User: A glutamate lies in a strand of my target, a Kelch repeat-containing protein from Brevibacillus laterosporus, facing a 63-residue minibinder.

Target: MNLKKIGLFAIAMIMTLFSFQPHSFVAEEMEWVKKAPMPTARNNAESLVYDGKVYVYGGTTGMDYMSRFEVYDPSNDEWKTLSKSSYPRYNAAFVENNGRFYALCGYFNKGETNIVEVFDPASNRWSTTSSMPRSRAFSSAVSLDDTIYSFGGVENDEYTSSVYSFNTQLAPGIRSSLGLQTKKLQRQDQT

Starting binder: SARESYEEVFKGFTDSQLQKALEALKAQYRRASNGDRENEPRAQTLLAIIEVILEVLEERESS

How do they meet?

Expert: That glutamate, E46, pairs with binder R42 on helix 3, while helix 1 covers target F151 and V163. All structures and binding changes here are computed, and none is confirmed by measurement.

User: Is R42D likely to reinforce the interaction?

Expert: No, it likely undermines it severely. Besides its salt bridge, R42 hydrogen-bonds to the target backbone at N91, A92 and S139. Aspartate yields no reliable pose, presumably being too short and repelled by target E46.

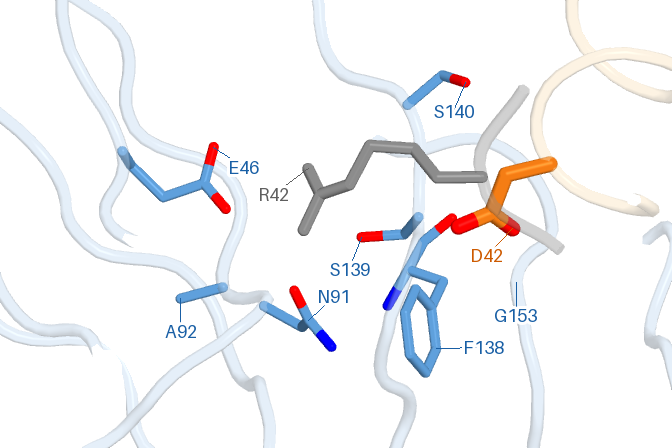
R42D near target E46, N91, A92 and S139, with the old side chain gray, the new one orange and target residues blue. Dashes in these pictures mark polar contacts in a single prediction; a bond that most other predictions lack is treated as absent in the text.

User: Tag the K20R prediction: better, worse or tie.

Expert: Better. On helix 2, lysine only grazes target L144, whereas arginine forms a salt bridge with target D145, probably helped by its longer reach. This becomes the best design so far.

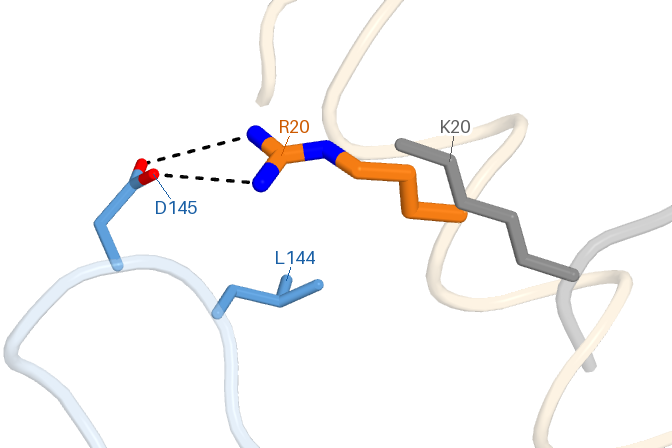
K20R beside target L144 and D145.

User: Is Y6D predicted to bind better, worse or the same as that design?

Expert: Much worse. The tyrosine lies against target F151, S161 and V163. Aspartate meets L185 instead, the binder shifts, and its V9 leaves target V163. A small charged group seems a poor cover for this largely nonpolar patch.

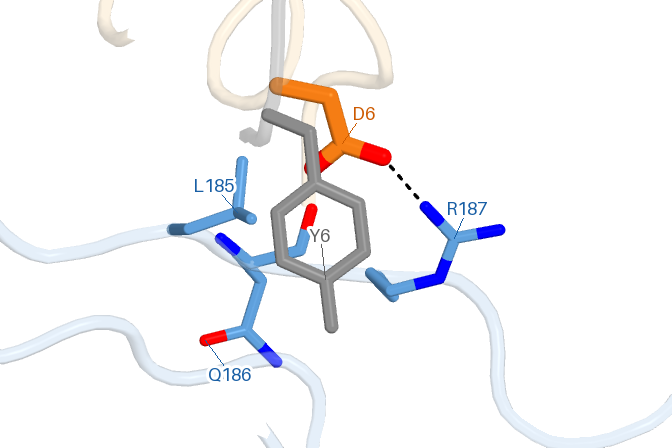
Y6D near target L185, Q186 and R187, with the old binder laid onto the new pose.

User: Would ordering N39Q give me a better binder?

Expert: Yes, by prediction. Asparagine on helix 3 only skims target N44, N91 and F138. Glutamine, one carbon longer, hydrogen-bonds to N91, and binder R42 gains a bond there too. The replacement is carried forward.

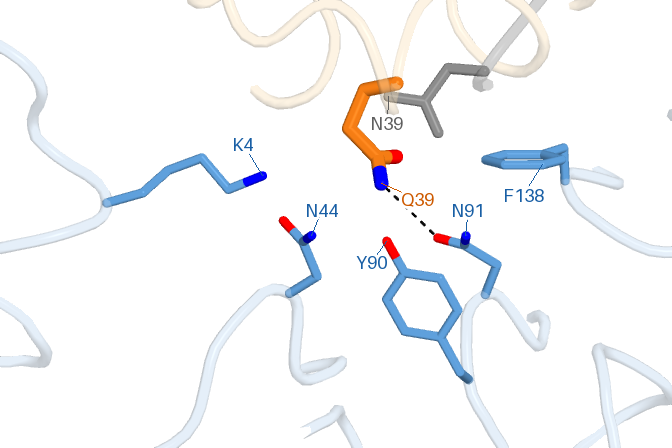
N39Q among target N44, Y90, N91 and F138.

User: Up, down or flat: how does S5T/E8K affect predicted binding?

Expert: Flat. Threonine loses the serine's hydrogen bond to target T182, suggesting that bond matters little, and position 8 has no lasting contact with either charge. Neither replacement is kept.

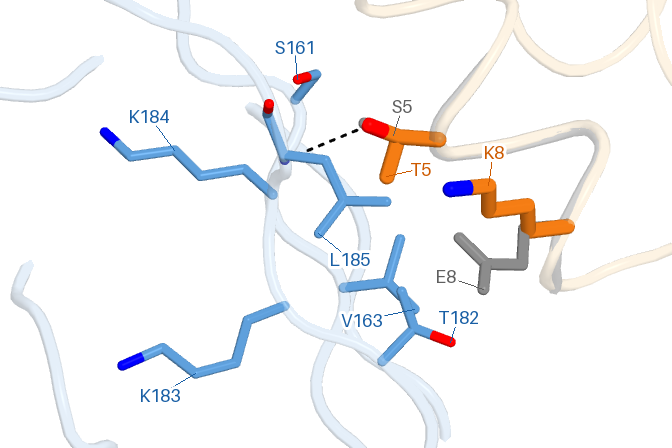
S5T/E8K near target S161, V163 and T182.

User: Is P41V likely to strengthen the interaction?

Expert: No, it likely stays about the same. Valine keeps the proline's contacts with target F138 and Y159 and adds V154, while binder T45 leaves target G152. The extra contact brings no clear benefit, so proline stays.

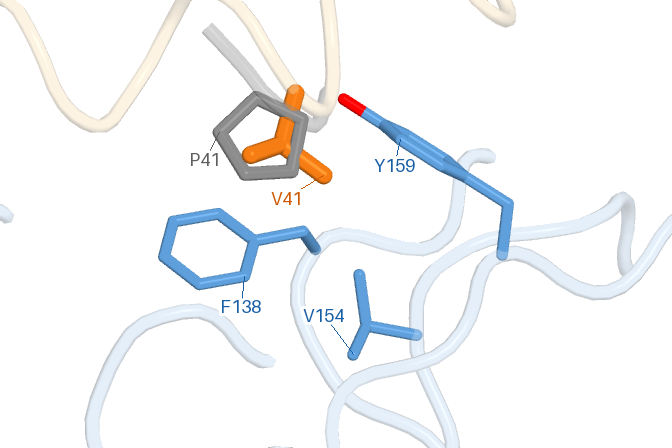
P41V against target F138, V154 and Y159.

User: Better, worse or tie: how is V9I/A24G expected to fare?

Expert: Far worse. Isoleucine still touches target V163 but trades L180 for L185, glycine loses a faint contact with target V142, and the binder shifts. Extra bulk at 9 or a glycine-loosened helix 2 could be responsible; this step cannot separate them.

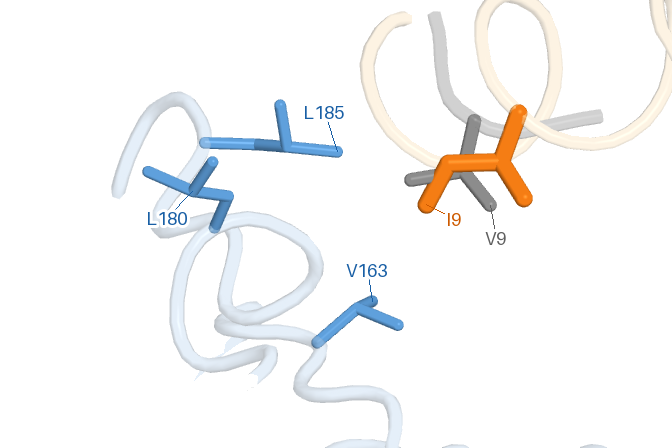
V9I near target V163, L180 and L185.

User: How does F13K/D36V compare with the best design so far?

Expert: Its predicted binding is worse. Lysine keeps the phenylalanine's contacts with target L144 and Y149 and adds a hydrogen bond to Y149. Position 36 only brushes target N44, before and after. Charge on a nonpolar patch may be costly, but either loop replacement could be responsible.

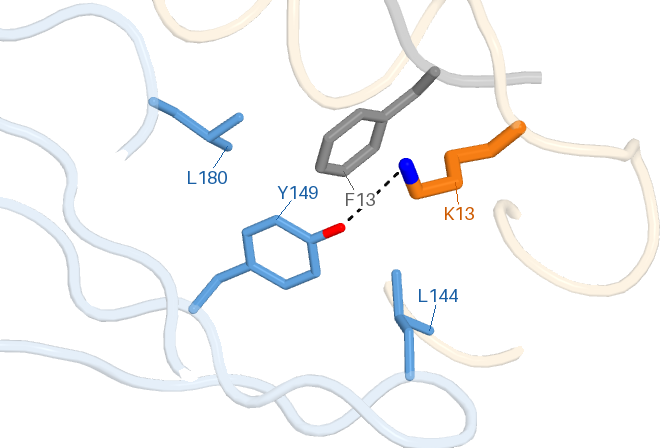
F13K beside target L144, Y149 and L180.

User: Would F10Y be a better binder to order?

Expert: No, it is predicted to be much worse. Both rings rest on target F151, so the contacts do not explain the drop. Perhaps the added hydroxyl is buried without a partner.

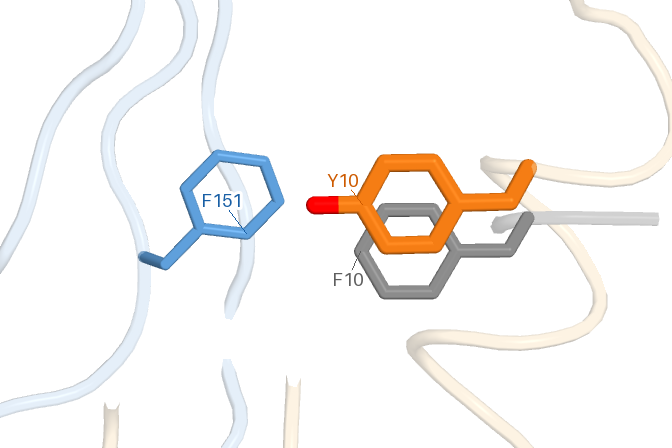
F10Y against target F151.

User: Does S5T/F13L send predicted binding up, down or flat?

Expert: Flat. Threonine again gives up target T182. Leucine hardly reaches target L144 and Y149, but binder A21 and V9 respectively pick up those contacts. The ring at 13 appears dispensable here, though neither replacement is kept.

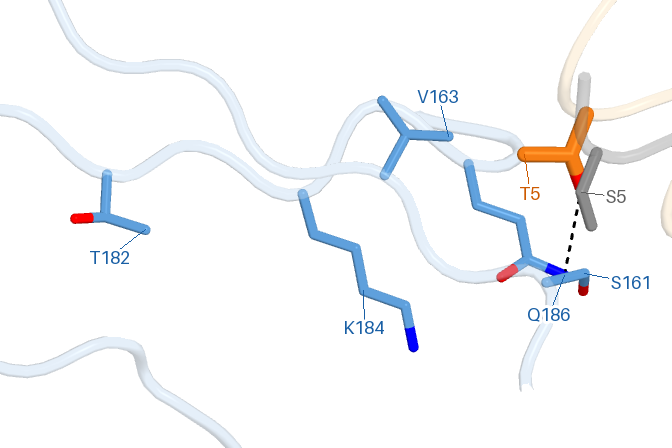
S5T near target S161, V163, T182 and Q186.

User: Is the interaction likely to be reinforced by S1Y?

Expert: No, it is likely weakened. The binder's first residue merely grazes the target, at S161 as serine and K183 as tyrosine. These slight contacts leave the loss unexplained.

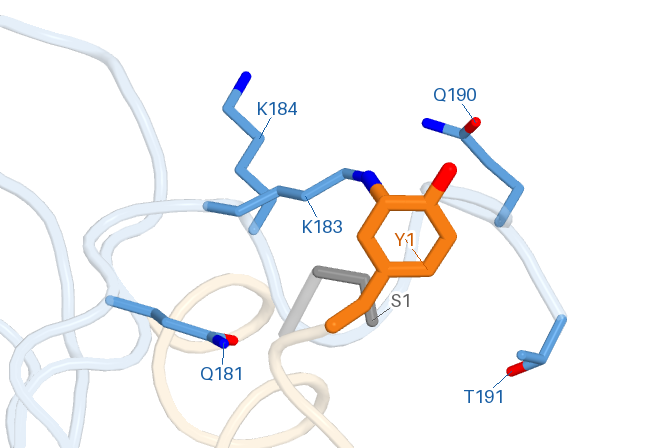
S1Y near target Q181, K183 and K184.

User: Which tag fits the P41I/I49L prediction: better, worse or tie?

Expert: Better. Both helix 3 positions keep their target partners, F138 and Y159 for 41 and F151 for 49. The pose shifts, with binder E38 reaching target F138 and binder Q44 bonding to target Y159. The nonpolar fit may improve, but neither replacement can be credited alone. Both join the best design so far.

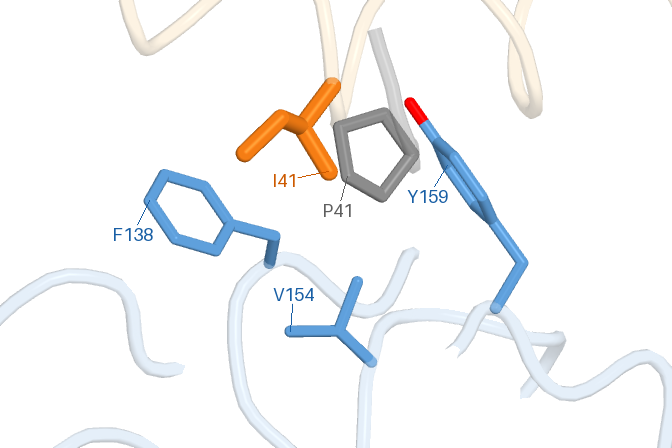
P41I beside target F138, V154 and Y159.

User: Against that design, is F10W/F13E expected to be better, worse or the same?

Expert: Far worse. Tryptophan still meets target F151, and glutamate touches target L144 while hydrogen-bonding to Y149 instead of packing against it. Crowding at 10 would fit the F10Y result, but the charge at 13 may also contribute.

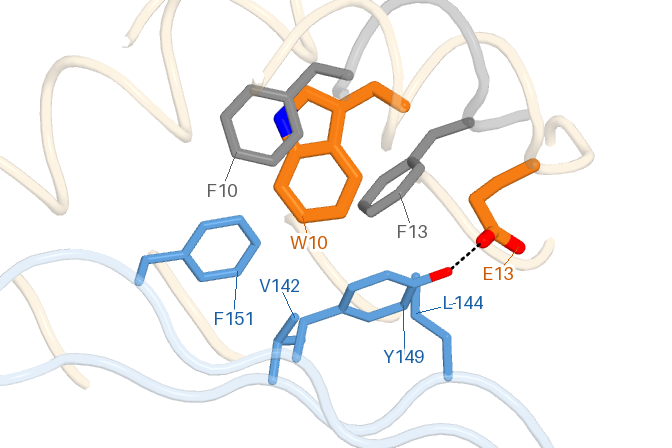
F10W/F13E among target V142, L144, Y149 and F151.

User: Would ordering D36A get me a better binder?

Expert: No, a much worse one is predicted. In the best design so far, this loop aspartate now hydrogen-bonds to target N44. Alanine cannot, and no dependable pose emerges. The aspartate may also shape the loop leading into helix 3.

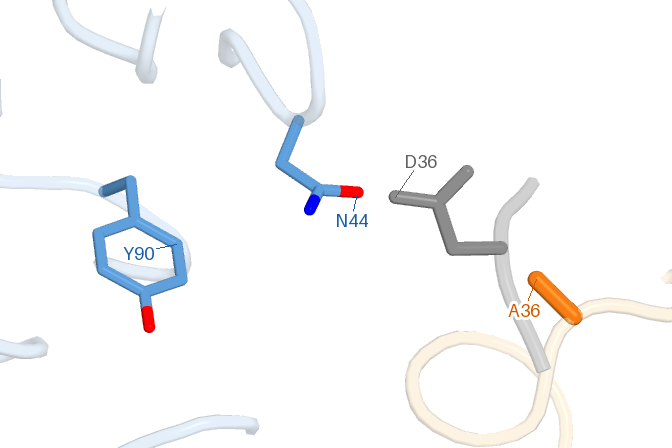
D36A near target N44 and Y90.

User: Up, down or flat for Q39I?

Expert: Sharply down, by prediction. Isoleucine has no amide to replace the glutamine's hydrogen bond to target N91, and the binder finds no convincing placement. This spot seems to need polarity as well as reach.

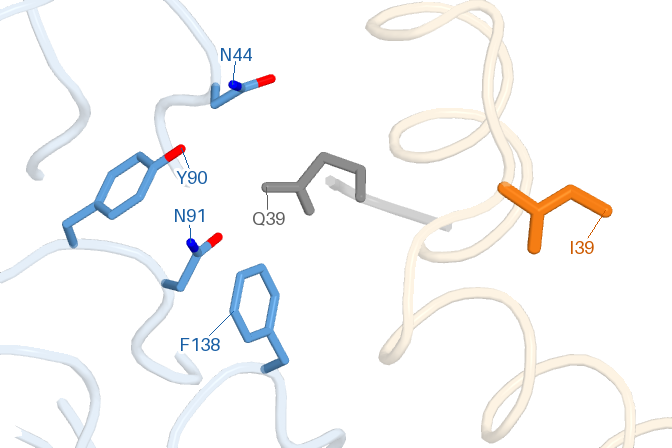
Q39I laid onto the earlier design's pose, near target N44, Y90, N91 and F138.

User: Is L47P likely to reinforce binding?

Expert: No, it likely undermines it. Neither side chain holds a steady target contact, but proline probably distorts helix 3. The pose moves, binder R42 loses its bond to the target's S139 backbone, and binder L46 leaves target S140.

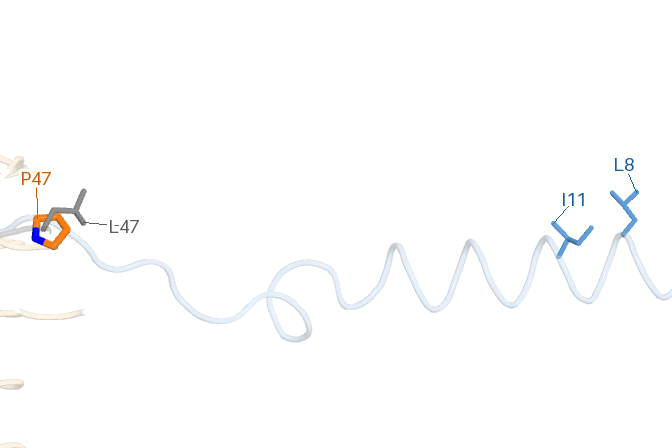
L47P with target L8 and I11.

User: Tag the K26Y/R42H prediction: better, worse or tie.

Expert: Worse, by a wide margin. Tyrosine touches target M15, where lysine had no partner. Histidine keeps target F138 and S139 and bonds to S140, but loses E46, N91 and A92. Given R42D, losing arginine is the likelier cause, though it is not isolated here.

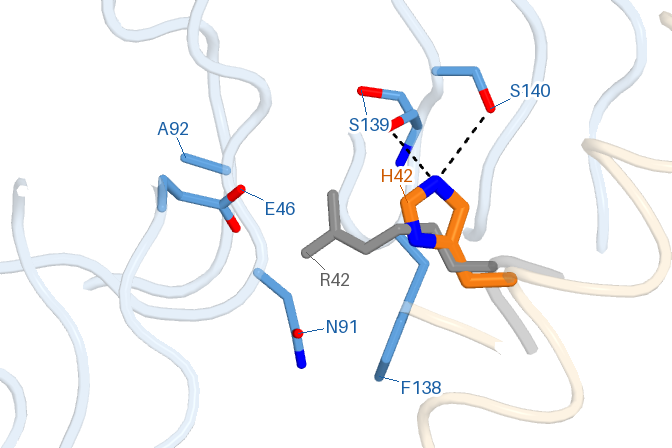
R42H among target E46, N91, A92, F138, S139 and S140.

User: Which design is best overall?

Expert: The one carrying K20R/N39Q/P41I/I49L, which has a confidently modelled interface and is predicted to bind far better than the start.

Final binder: SARESYEEVFKGFTDSQLQRALEALKAQYRRASNGDREQEIRAQTLLALIEVILEVLEERESS

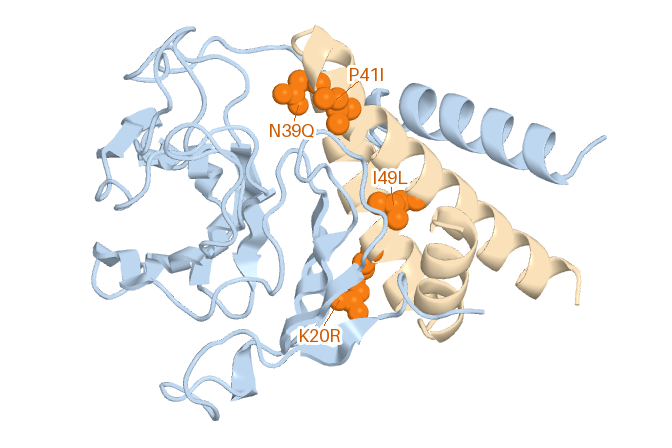
The final complex, with the target pale blue, the binder pale orange and side chains that differ from the start as orange spheres.

User: What does this target want from a binder?

Expert: The predictions favor a polar anchor alongside closely fitted nonpolar contacts. The anchor is binder R42, reaching target E46 and the nearby backbone, supported by Q39 at target N91 and D36 at target N44. Arginine at binder 20 adds a salt bridge to target D145.

On the nonpolar side, they favor binder Y6 and F10 over target F151, and the pairing of binder I41, against target F138 and Y159, with L49, also against F151. Binder 13 appears to accept phenylalanine or leucine, while 5 and 8 seem tolerant.

They argue against shortening R42, removing the polar groups at 36 or 39, putting aspartate at 6, enlarging F10, adding tyrosine at 1 or placing proline mid-helix at 47. Charge at 13 and V9I/A24G also look unfavorable, though those replacements appear only in pairs.